# Mutational analysis of a minibinder against a Spirochaetales DinB family protein

The target was a DinB family protein from Spirochaetales.

Target sequence: MISEPKVYEEQIESFFEMMERYAPVSGVVLNSDAWSLKEMVGHLIDSASNNHQRFIRLQTEKELRFPPYDAESWKTISHAQSCDYSCLITLWKSYNLYLLHIIKNADPKSLSNVWISEKGEKPLDSIIEDFFRHLEWHRELFLKRAAEIEAAGQPGNS

Starting binder sequence: SAYDKFTPRQRREAREIMRDWAGEGLSFDEFLALMRETMGASDDPSDSLDDFTTDDLRALYEALR

All structures and effects described here were computed rather than measured, and real binding may differ.

## 1. M18V, A22E and E30M

These binder mutations were predicted to be highly beneficial for binding, relative to the starting design. In helix 1, V18 reached target K119, where methionine had made no steady contact. E22 kept alanine's packing against target W115 and K119, while its longer, polar side chain added packing against P68 and a hydrogen bond to S117. In helix 2, M30 gave up glutamate's hydrogen bonds to target H43, H134 and H138 and lay against H134 and W137, rings that suit a flexible nonpolar chain. No mutation could be credited alone, and all were carried forward in the incumbent, the best design so far.

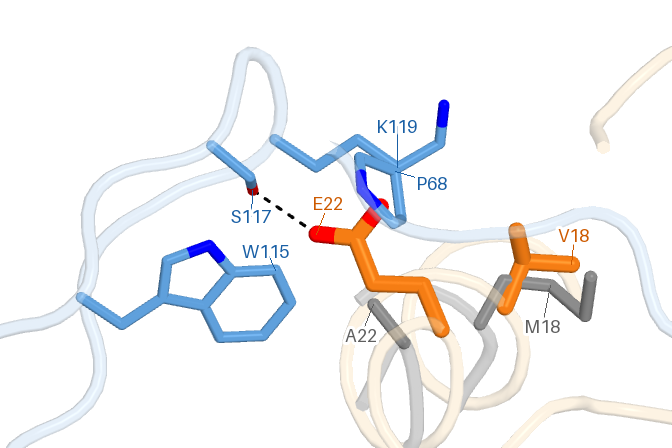
A22E and M18V beside target P68, W115, S117 and K119, with old side chains gray, new ones orange and target residues blue. Each close-up shows one of several predicted models, with close polar atoms joined by dashes; the discussion ignores those that don't recur across predictions.

## 2. S27D, R58M and Y61R

With these mutations, predicted affinity fell sharply, and the candidate could not be placed reliably. In the incumbent, loop residue S27 rested on target W35, while in helix 3, R58 formed a salt bridge with target D33 and Y61 lay against target E72. Methionine cannot form that bridge, which may have contributed.

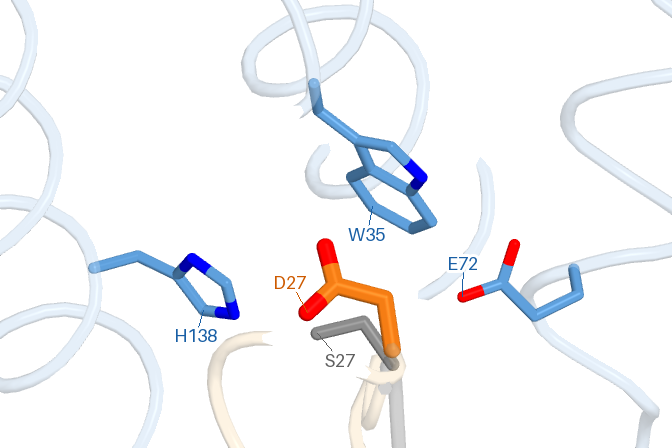
S27D overlaid on the earlier design's pose, with target W35, E72 and H138.

## 3. E22Y, L26F and L64Q

Following these mutations, the target was expected to be bound far worse than by the incumbent. Y22 kept glutamate's packing and reached target K122, but lost the hydrogen bond to S117. Binder V18 and R19 also lost their packing against target K119, suggesting that the bulky ring disturbed the seating of helix 1. Binder positions 26 and 64 had little contact before or after.

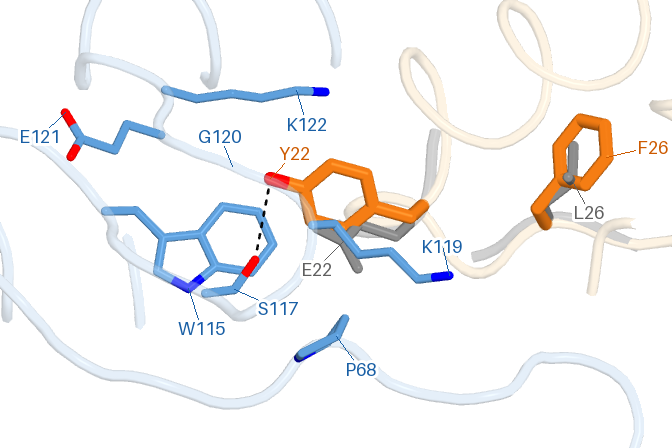
E22Y and L26F with target P68, W115, S117, K119 and K122.

## 4. E24D, D29N and M30L

The modelled effect of these mutations was a probable wash, and the incumbent stayed. In helix 1, D24 kept the backbone hydrogen bonds to target S47 and Y69 and bonded to N51, though it lacked glutamate's salt bridge to K122. In helix 2, neutral N29 lost the salt bridge to target R145, and L30 packed against target W137 and L141. These conservative changes were either individually tolerated or offset one another.

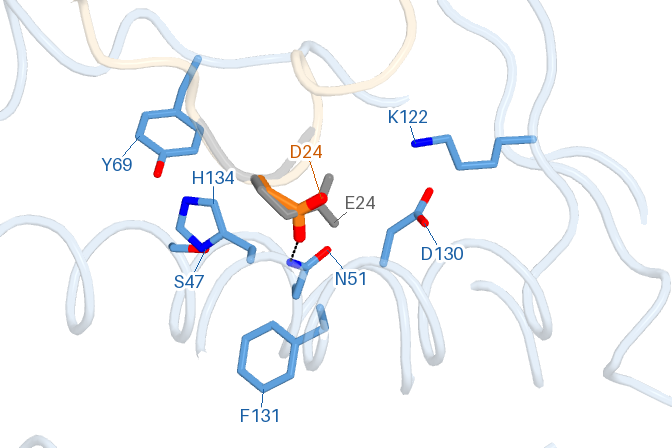
E24D among target S47, N51, Y69, K122, D130 and H134.

## 5. E37D and R65K

After these mutations, the binder showed a predicted gain in affinity and became the incumbent. Neither acid at binder position 37 made steady contact. The terminal K65 preserved arginine's salt bridge with target D70 and also packed against it. Lysine may have fitted there more closely, although so small a difference hardly explained the gain.

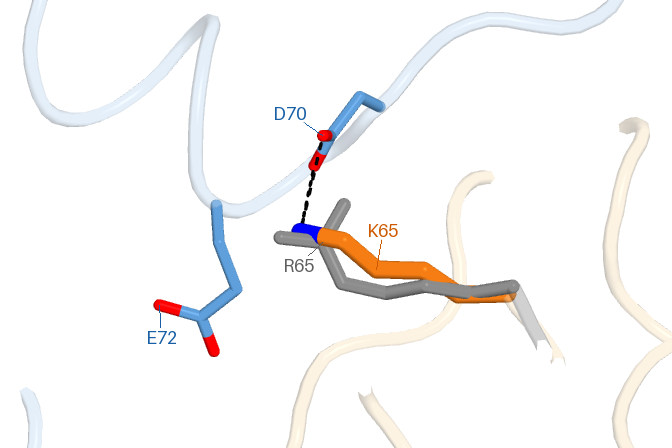
R65K beside target D70 and E72.

## 6. E24Y, L64M and K65I

In the model, these mutations left the binder far worse at binding the target. Y24 packed among target N51, D130, F131 and H134, but lost the hydrogen bond to N51 and the backbone bond to S47. Uncharged I65 forfeited the salt bridge to target D70, while M64 remained marginal. Added bulk apparently could not replace these polar contacts.

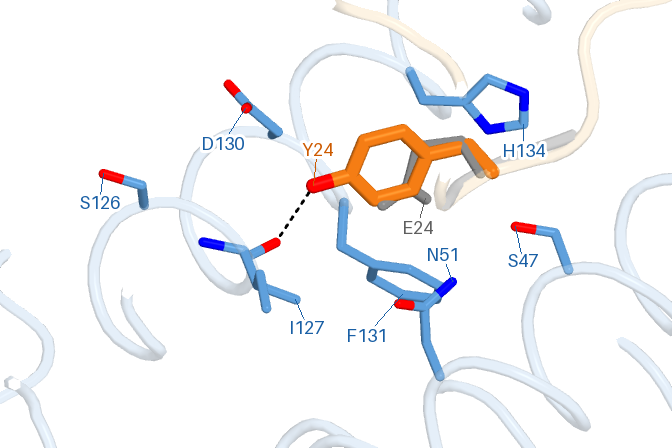
E24Y among target S47, N51, D130, F131 and H134.

## 7. L26P, R58K and Y61L

Relative to the incumbent, these mutations were predicted to be highly detrimental, and no dependable binding geometry emerged. K58 kept the charge that had paired with target D33 but had less reach, and L61 removed the ring that had met target E72. Binder L26 had only grazed target A71, yet proline could have distorted its loop.

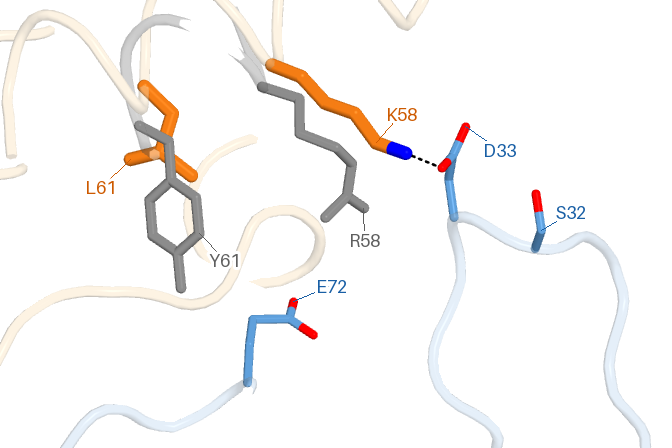
R58K and Y61L with target S32, D33 and E72.

## 8. W21Y, E24L and F28N

Where these mutations were made, computed affinity dropped steeply. Binder W21 had packed against target D130, R133 and H134, whereas the smaller Y21 scarcely reached the surface. L24 retained the backbone bonds, but its nonpolar side chain could not hydrogen-bond to target N51. N28 kept its backbone bond to target E72, although binder Y61 lost its packing there. Any of these losses could have mattered.

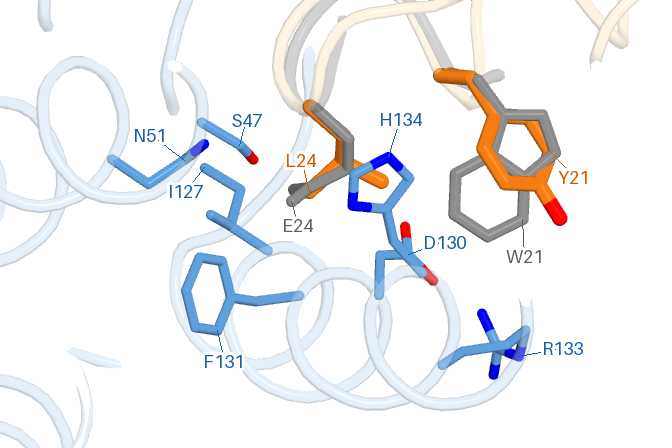
E24L and W21Y with target N51, D130, F131, R133 and H134.

## 9. L26F, A33R and L64F

Following these mutations, the target was predicted to be bound worse than by the incumbent. In helix 2, R33 kept alanine's contact with target W137 and added L141, but brought positive charge near target K144 and R145. Repulsion was a plausible cause, since both new phenylalanines only brushed the target.

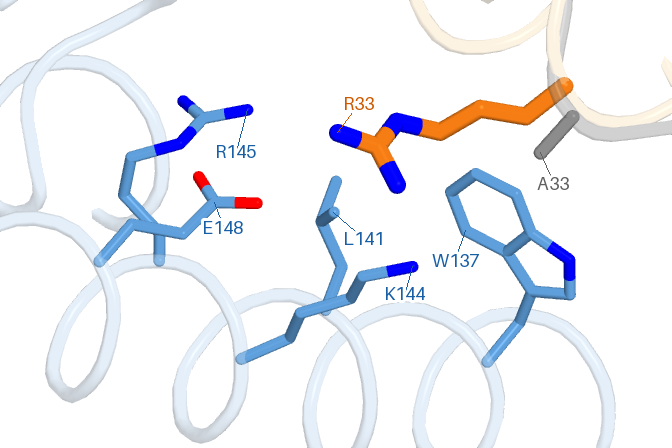
A33R beside target W137, L141, K144 and R145.

## 10. E22L and R58F

For this pair, the prediction was a large impairment. L22 preserved packing against target P68, W115 and K119 but lost the S117 hydrogen bond. As with Y22, binder V18 and R19 ceased to pack against target K119. F58 lost the salt bridge to target D33 and found no steady partner. The result suggested a need for polar groups at one or both positions.

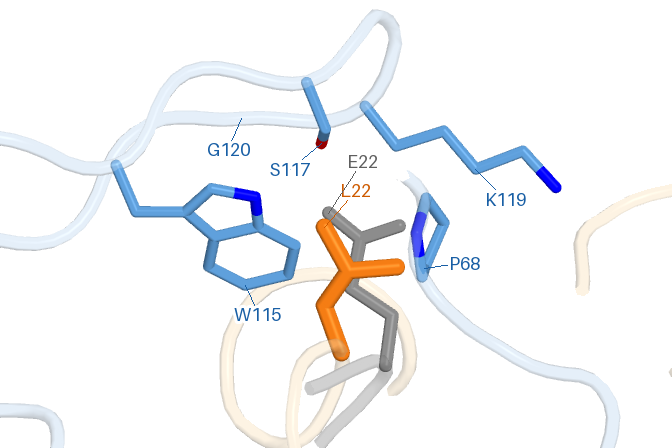
E22L with target P68, W115, S117 and K119.

## 11. W21R, M30I and R58H

After these mutations, the binder showed a large computed loss in affinity, and its placement became uncertain. R21 put a positive charge where tryptophan had met target R133, and branched I30 replaced the flexible methionine beside target H134 and W137. H58, short and mostly neutral, was probably a poor partner for target D33.

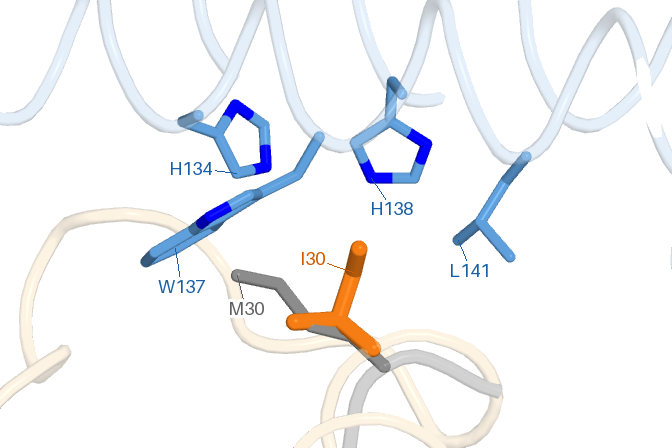
M30I with target H134, W137, H138 and L141.

## 12. E24R, L26A and D29E

In the model, these mutations appeared to leave the binder far worse at binding, with no trustworthy complex to inspect. R24 introduced a long cation where glutamate had bonded to target N51, making it the most drastic change. However, A26 also trimmed the loop, and E29 lengthened the acid that had paired with target R145, so the cause remained unresolved.

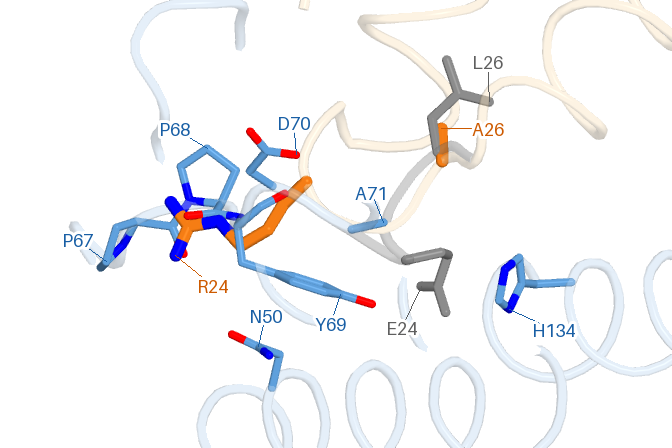
E24R and L26A overlaid on the earlier design's pose, with target N50, Y69, A71 and H134.

## 13. D20S, G25M and L34P

These mutations were expected to be strongly detrimental relative to the incumbent, and the candidate had no well-defined position on the target. Binder D20 and G25 had made backbone hydrogen bonds to target K122 and H43, respectively. Methionine may have crowded the loop at that glycine, while proline at position 34, on the edge of target W137, could have broken helix 2.

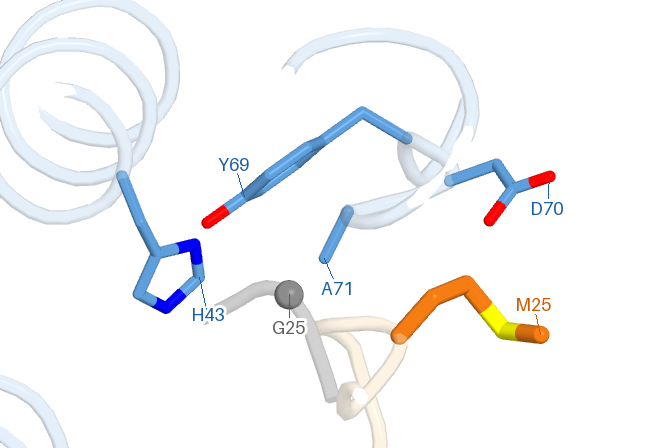
G25M with target H43, Y69, D70 and A71.

## 14. E22K and Y61D

With this pair, predicted affinity fell far below the incumbent's, and the new contacts could not be assigned. Both mutations risked repulsion: K22 replaced an acid beside target K119, and D61 put an acid where tyrosine had rested on target E72.

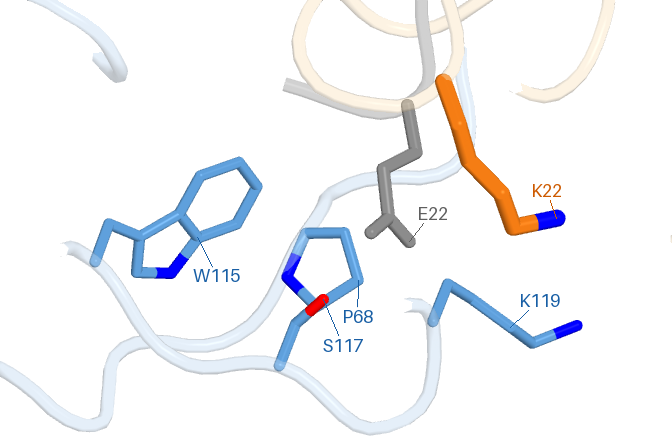
E22K with target P68, W115, S117 and K119.

## 15. W21F, G23P and T54L

Following these mutations, the target was predicted to be bound better, and the candidate became the incumbent. In helix 1, P23 kept glycine's backbone hydrogen bond to target R54 and added packing against R54, W115, K122 and I127. Its ring plausibly filled vacant space and stiffened the backbone. F21 stayed against target H134 and exchanged D130 and R133 for the aromatic W137. L54, like threonine before it, only skimmed target D33. The individual contributions were not isolated.

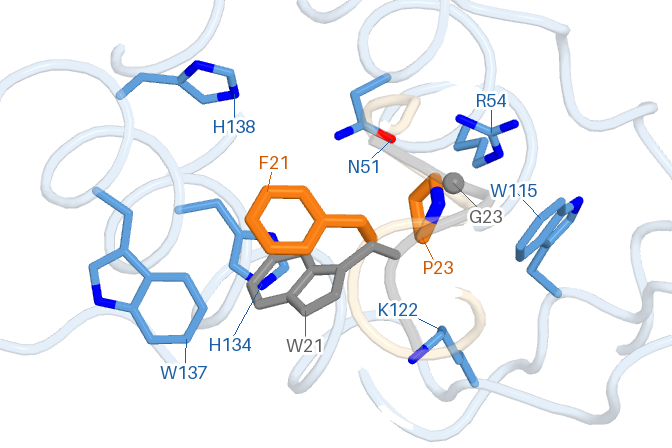
G23P and W21F with target R54, W115, K122, H134 and W137.

## 16. L32K and F52L

The modelled effect of this pair was a probable impairment, and the incumbent was retained. Neither binder position had made steady contact, and afterwards K32 merely grazed target D33. Contacts shifted around helix 1 without clearly explaining the loss, so the binder's internal packing may have suffered.

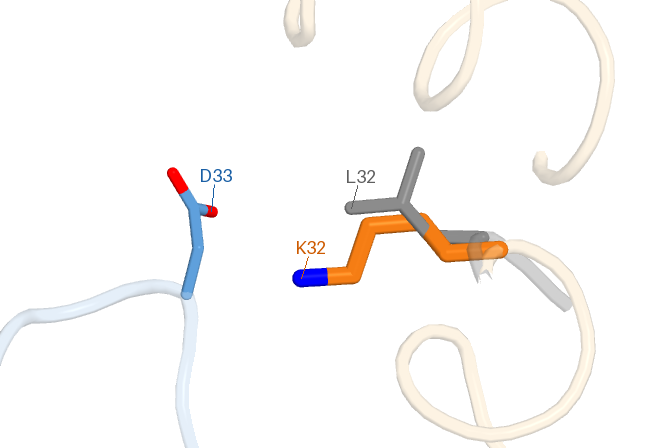
L32K with target D33.

## The final design and what the predictions favored

The best design was candidate 15, which carried M18V, W21F, A22E, G23P, E30M, E37D, T54L and R65K. It had a confidently modelled interface and was predicted to bind far better than the starting design.

Final binder sequence: SAYDKFTPRQRREAREIVRDFEPEGLSFDMFLALMRDTMGASDDPSDSLDDFTLDDLRALYEALK

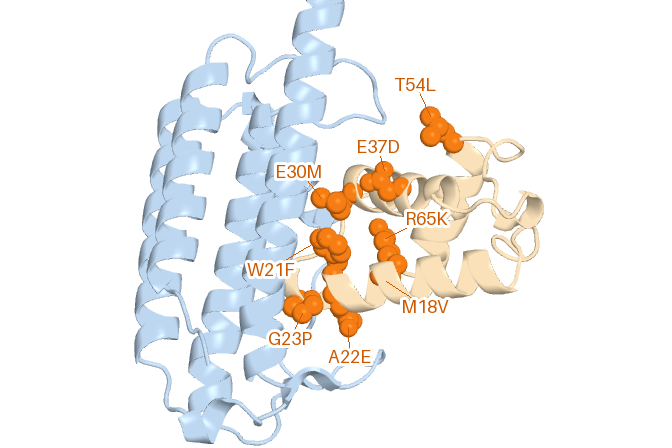
The final complex, with the target pale blue, the binder pale orange and side chains that differ from the start as orange spheres.

Because mutations were always combined, preferences at single positions remained inferences. Helix 1 carried much of the interface. There the predictions favored valine at 18 against target K119, a nonpolar aromatic at 21 against target H134 and W137, glutamate at 22 bonding to target S117, and proline at 23 against target R54 and W115. They also favored an acid at 24 near target N51, followed by glycine in the loop.

In helix 2, methionine at 30 suited target W137, and leucine appeared tolerable. Binder D29 paired with target R145, although one candidate lost that bridge without net cost. Toward the C-terminus, the predictions favored R58 against target D33, Y61 against target E72 and K65 against target D70.

The changes to avoid, on this evidence, were aromatic, large nonpolar or basic residues at binder positions 22 and 24, replacement of R58 or Y61, and proline at 26 or 34. The predictions also disfavored positive charge near target K144 and R145, and the joint replacement of binder L32 and F52, even though neither held the target directly.